A binder to this site on Txe, a plasmid-encoded toxin from Capnocytophaga, faces mixed chemistry. A short strand offers backbone groups for hydrogen bonding, while the helices beside it present greasy side chains among lysines and glutamates. The problem is to cover the hydrophobic surface without leaving polar groups unpartnered.

The target sequence: MGEPTYTIELTKRAIEQLEKIKKSATKAAKERLERIFAELAYTPMNSSGFASPERLRNYPNEEVWSRELTKKDRVVYQVYESIKTIIVLQLLGHYKDK

The starting nanobody: EVQLVESGGGLVQAGGSLRLSCVASGIINDSSPIAWYRQPPGNERDWVATIYSGSTHYADSVKGRFTVSRDNAKNTLYLQMNSLEPEDTATYYCWDFFKDIWGQGTLVTVSS

Numbering runs sequentially along each chain, not by an antibody scheme. All structures and binding outcomes here are computed, and none is measured in the laboratory.

At the start, the binder's CDR2 loop lies along the target strand at Ile8 to Leu10, while CDR1, CDR3 and the framework meet the helices. Each trial edits the running best, initially this design.

Is the predicted effect of P33L+S53N+D100G on affinity positive, negative or null?

Result: Strongly negative, and the model cannot place the variant reliably. In the starting binder, Pro33 rests on target Leu18, Ser53 hydrogen-bonds to the backbone of target Ile8, and Asp100 grazes target Lys30. Asparagine may fit poorly against the strand, but the edits cannot be judged separately.

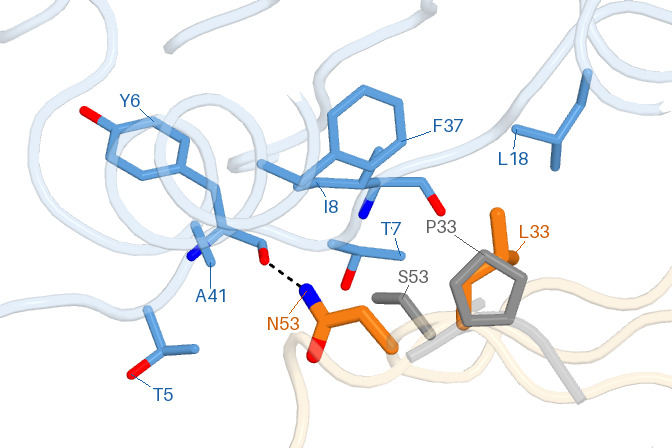
S53N and P33L near target Ile8 and Leu18, with old side chains gray, new ones orange and target residues blue. These views use one predicted model apiece and draw its polar contacts as dashes; a bond that most other predictions lack is treated as absent in the text.

How does P33L+I34L+H57N affect the binder's predicted recognition of the target?

Result: Recognition improves, and this becomes the running best. Binder Leu33 still contacts target Leu18, and binder Leu34, like the isoleucine before it, has no stable contact. Asn57 preserves the histidine's hydrogen bond to the target's Leu10 backbone and its packing against Ile15. Elsewhere, binder Asp60 gains a salt bridge to target Lys12. That may contribute, though no single edit can take the credit.

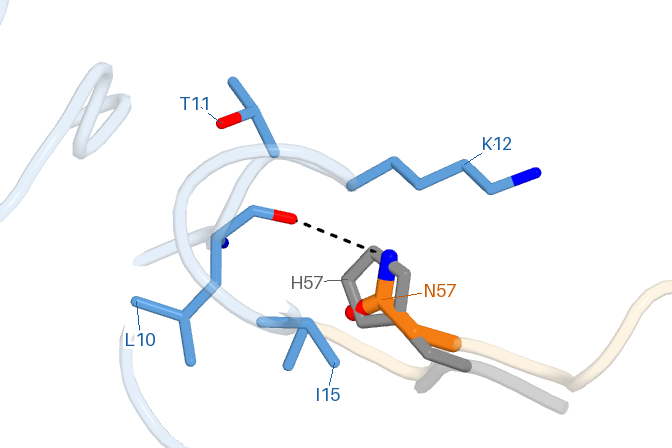
H57N beside target Leu10, Lys12 and Ile15.

How should S31N rank against the running best in predicted binding?

Result: Above it, and the edit is carried forward. Ser31 in CDR1 makes no lasting contact, whereas Asn31 hydrogen-bonds to the backbone of target Glu34 and lies against Phe37 and Ala38. The longer amide seems able to reach a helix that serine misses.

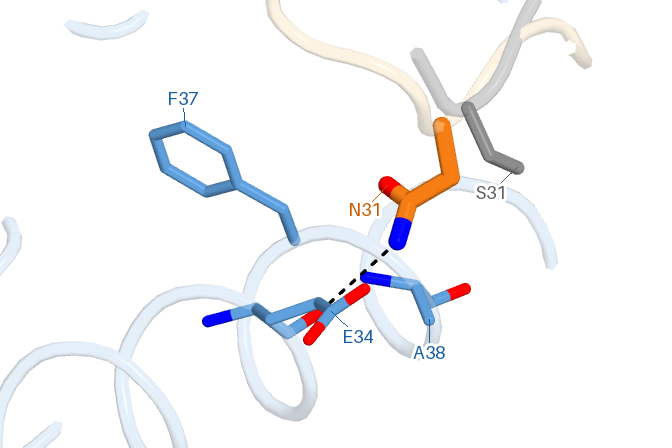
S31N with target Glu34, Phe37 and Ala38.

Is S55L expected to keep, gain or lose binding?

Result: Likely to lose a great deal, with no dependable binding arrangement emerging. Ser55 in CDR2 sits against target Glu9 and Leu10 and hydrogen-bonds to the Leu10 backbone. Leucine lacks the hydroxyl and adds bulk, probably a poor exchange so close to the strand.

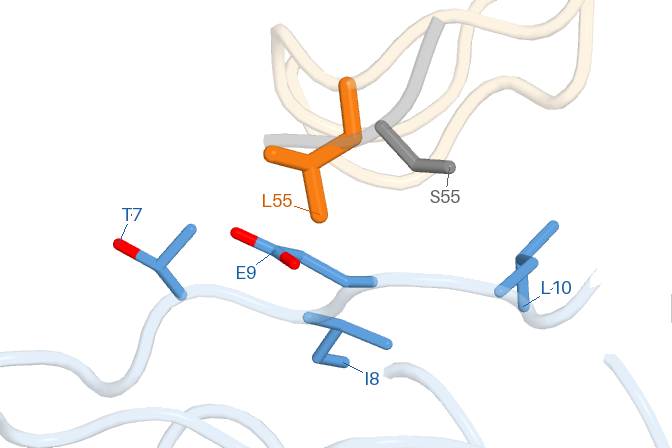
S55L laid onto the earlier design's pose, beside target Glu9 and Leu10.

Does L33G+G54A+F97I have a positive, negative or null effect on computed affinity?

Result: Strongly negative, and the complex becomes uncertain. In the running best, binder Leu33 covers target Leu18, Gly54 pairs backbone to backbone with target Ile8, and Phe97 lies across target Leu18, Ile21, Lys22 and Leu33. The edits shrink the hydrophobic cover and add a methyl at the strand, and either change could be responsible.

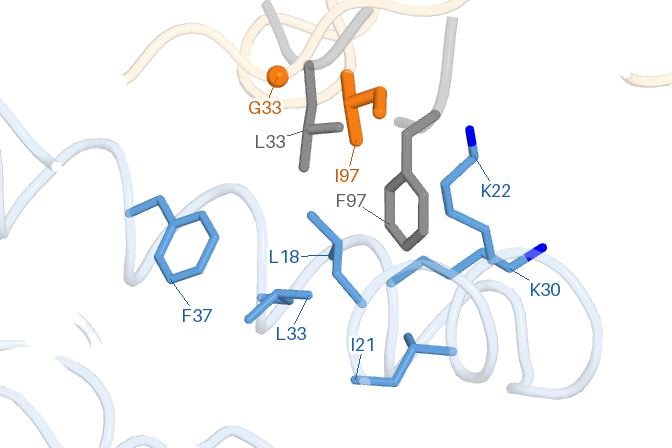
F97I and L33G near target Leu18, Ile21, Lys22 and Leu33.

What does S55D do to modelled recognition of the target?

Result: Recognition suffers badly, and no convincing complex forms. Aspartate is polar, but it cannot donate a hydrogen bond as serine's hydroxyl can, and it brings negative charge toward target Glu9. Together with the leucine result, this suggests that binder position 55 needs a small, neutral hydrogen-bonding group.

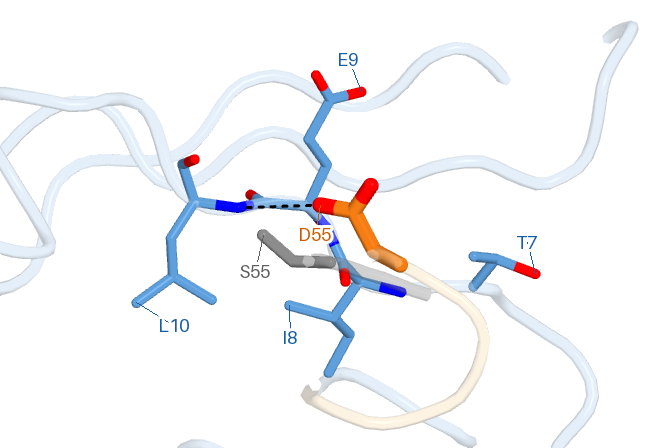
S55D alongside the target strand from Thr7 to Leu10.

Where does L33F+S53G+S55R rank against the running best in predicted binding?

Result: Far below it, with no settled placement. The edits put a large ring where the binder meets target Leu18 and remove the serine hydroxyls facing target Ile8 and Leu10. Arginine could in principle pair with target Glu9, but nothing here suggests a rescue. The loss fits the sensitivity of Ser55 without isolating it.

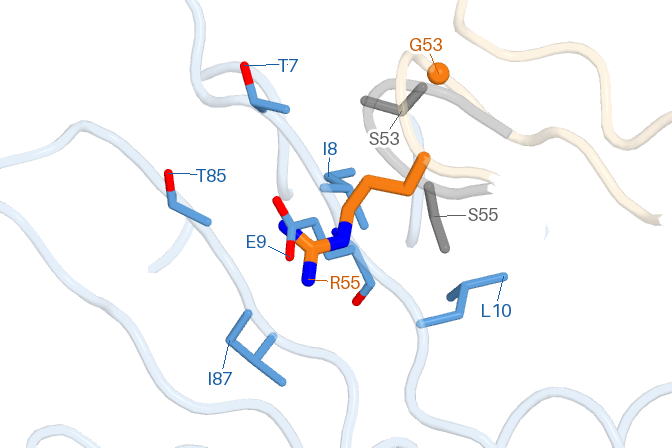
S55R and S53G laid onto the earlier design's pose, near target Ile8, Glu9 and Leu10.

Would N31G+Y52G+N57F be expected to keep, gain or lose binding?

Result: Likely to lose heavily, and the model finds no trustworthy fit. Binder Tyr52 normally spans target Ile8, Leu10 and Phe37, so glycine would leave that hydrophobic patch uncovered. The variant also removes the Asn31 amide and puts a bulky ring where Asn57 meets target Ile15, so the blame cannot be assigned.

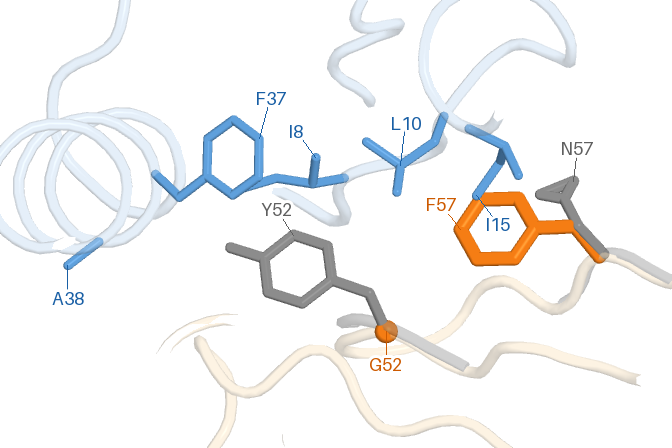
N57F and Y52G laid onto the earlier design's pose, near target Ile8, Leu10, Ile15 and Phe37.

Is the predicted effect of N31G alone on affinity positive, negative or null?

Result: Essentially null, and the running best keeps Asn31. Glycine gives up the hydrogen bond to target Glu34 and the packing against Phe37 and Ala38 at no evident cost. Contacts therefore do not fully explain why asparagine beats serine, and glycine's backbone freedom may compensate. The previous trial's loss now points toward Y52G, N57F or the combination.

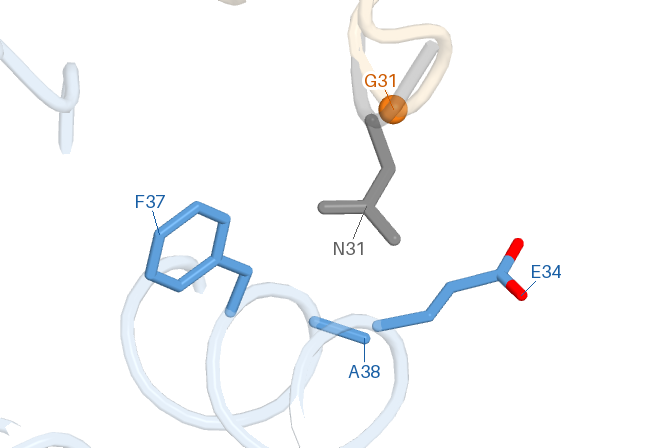
N31G opposite target Glu34, Phe37 and Ala38.

How does predicted recognition respond to N31Q+N57R+W95G?

Result: Recognition suffers. Gln31 only brushes the target, without asparagine's bond to Glu34. Arg57 hydrogen-bonds to the target's Leu10 backbone and contacts Thr11 as well as Ile15, while Gly95 loses tryptophan's packing against target Lys22. Removing a ring from the lysine's hydrocarbon stem is a plausible cost, though it is not tested alone.

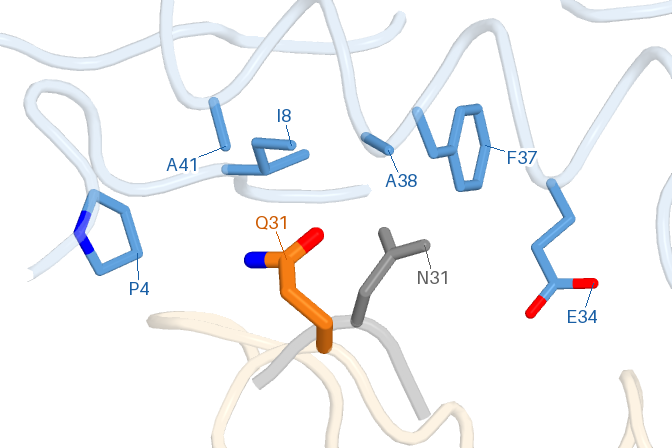
N31Q near target Pro4, Glu34, Phe37, Ala38 and Ala41.

How should N31K be ranked against the running best in modelled binding?

Result: Below it. Lys31 loses asparagine's contacts and merely skims target Tyr42, and binder Ser55 stops packing against target Leu10. Since glycine does without the Asn31 contacts harmlessly, the trouble is more likely lysine's length or charge.

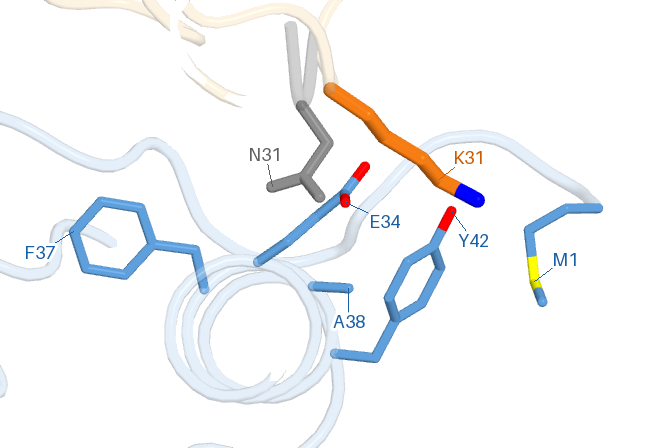
N31K with target Glu34, Phe37, Ala38 and Tyr42.

Is L33H predicted to keep, gain or lose binding?

Result: Likely to lose much of it, with the binder's position left unresolved. Binder Leu33 sits against target Leu18, as proline does in the starting design. Both are nonpolar and aliphatic, so histidine's flat, polar ring probably suits this greasy spot poorly.

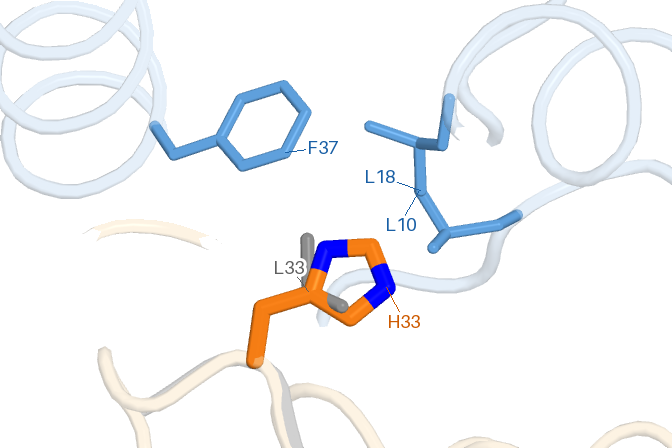
L33H laid onto the earlier design's pose, near target Leu10, Leu18 and Phe37.

Is the computed effect of F98L on affinity positive, negative or null?

Result: Strongly negative, leaving no credible model of the complex. Phe98 in CDR3 lies against target Leu33, Glu34 and Phe37. Leucine is hydrophobic too, so the ring's size and flat shape appear to matter, perhaps for meeting the target's own aromatic ring.

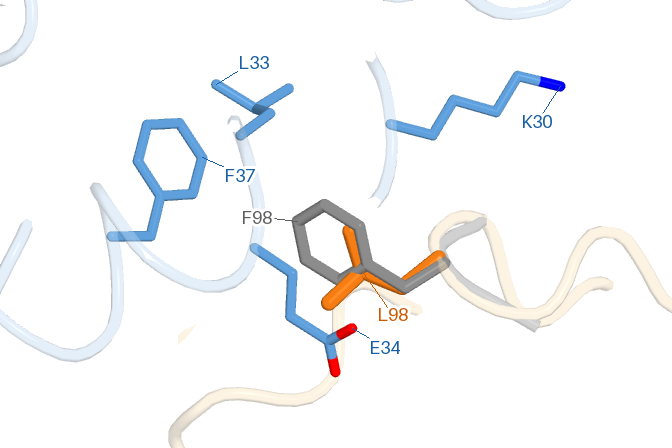
F98L laid onto the earlier design's pose, with target Leu33, Glu34 and Phe37.

What is the effect of Y52L on predicted recognition?

Result: Recognition suffers severely, and the model cannot settle on a placement. Binder Tyr52 bridges Ile8 and Leu10 on the target strand and Phe37 on the helix. Leucine is presumably too short to do the same, which also makes Y52G a likely contributor to the earlier loss.

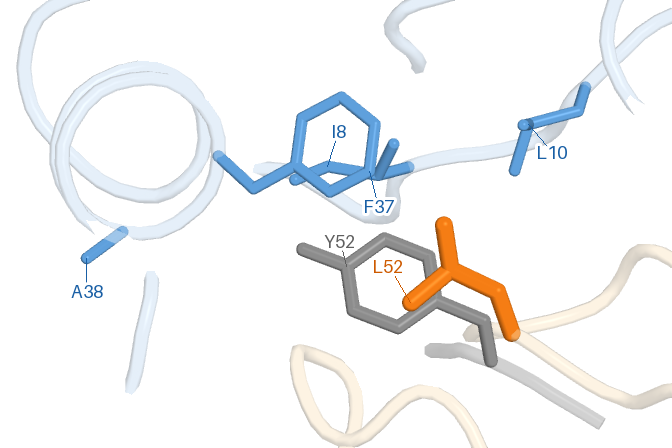
Y52L among target Ile8, Leu10, Phe37 and Ala38.

Where does S53G+S55M+F98Y stand against the running best in predicted binding?

Result: Far below it, without a reliable bound structure. The binder again loses the serines that hydrogen-bond to the target strand, while tyrosine adds a hydroxyl to the ring facing target Leu33 and Phe37. Replacing Ser55 may be enough to explain this, so F98Y itself remains unjudged.

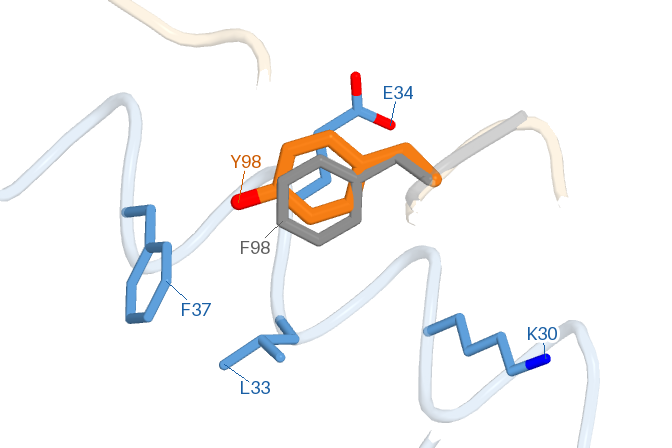
F98Y laid onto the earlier design's pose, near target Lys30, Leu33, Glu34 and Phe37.

Is D100E expected to keep, gain or lose binding?

Result: Likely to gain, and this becomes the running best. By now Asp100 in CDR3 forms a salt bridge with target Lys30. Glutamate keeps it and also packs against the lysine, probably thanks to its extra methylene. The gain comes even though binder Phe97 loses contact with target Leu33.

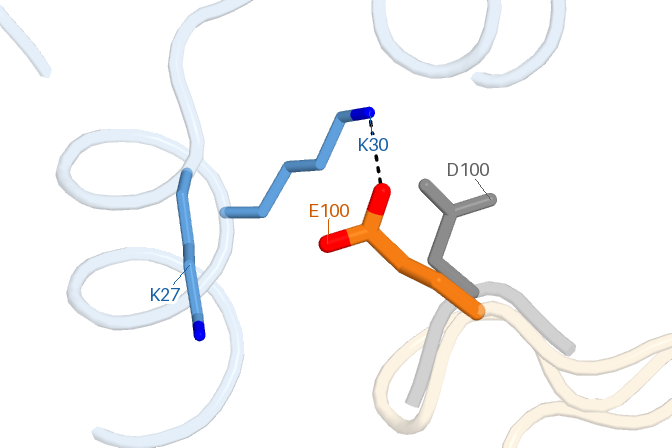
D100E near target Lys27 and Lys30.

Does T50V have a positive, negative or null effect on predicted affinity?

Result: Negative. Threonine and valine at this CDR2 position both contact target Ile15, so the contacts do not explain the loss. The two are nearly the same shape, which hints that the hydroxyl has a role, perhaps within the binder.

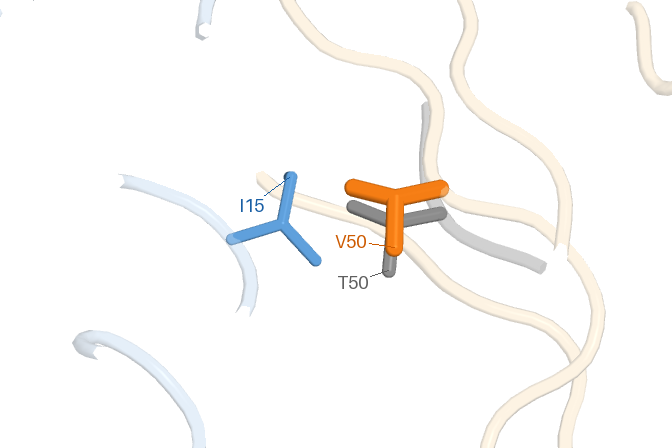
T50V against target Ile15.

How does N31L+Y52F+E100D affect modelled recognition of the target?

Result: Recognition suffers greatly. Binder Leu31 still meets target Ala38 but lacks the hydrogen bond to Glu34. Phe52 keeps target Ile8 and Phe37 but loses Leu10, and Asp100 only grazes target Lys30. Binder Phe97 picks up Lys30, but framework Tyr37 and Trp102 stop packing against target Lys22, and Tyr37 against Glu19. Undoing D100E probably contributes, though the widespread changes suggest a broader shift in fit.

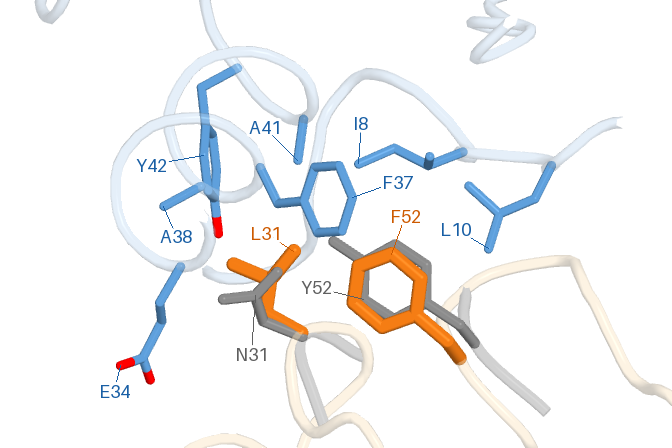
Y52F and N31L near target Ile8, Leu10, Glu34, Phe37 and Ala38.

The overall best design carries S31N+P33L+I34L+H57N+D100E. It is predicted to bind far better than the start, and its interface is modelled with confidence.

Its sequence: EVQLVESGGGLVQAGGSLRLSCVASGIINDNSLLAWYRQPPGNERDWVATIYSGSTNYADSVKGRFTVSRDNAKNTLYLQMNSLEPEDTATYYCWDFFKEIWGQGTLVTVSS

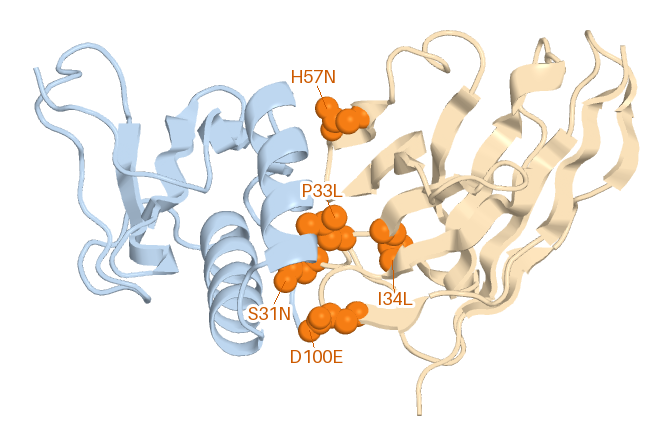
The whole final complex, with the target pale blue, the binder pale orange and side chains that differ from the start as orange spheres.

For this target, the predictions favor a binder whose CDR2 fits closely against the strand. Ser53, Gly54 and Ser55 hydrogen-bond to the backbone of target Ile8 and Leu10, with the clearest evidence for keeping Ser55. The hydrophobic patch around target Phe37 calls for aromatic rings at binder Tyr52 and Phe98, and target Leu18 for an aliphatic side chain at binder position 33, with Phe97 alongside.

Around that core, the predictions favor binder Glu100 against target Lys30, asparagine or glycine at position 31, and threonine at position 50, which joins Trp47 and Asn57 on target Ile15. Binder Tyr37, Trp95 and Trp102 cover target Lys22, and Tyr37 hydrogen-bonds to Glu19, though none is tested alone. Binder Asp30 remains near the like-charged target Glu3, a possible repulsion left unexplored.

The changes to avoid, by these predictions, are bulk or negative charge at binder position 55, leucine in place of the rings at 52 and 98, histidine at 33, lysine at 31 and valine at 50.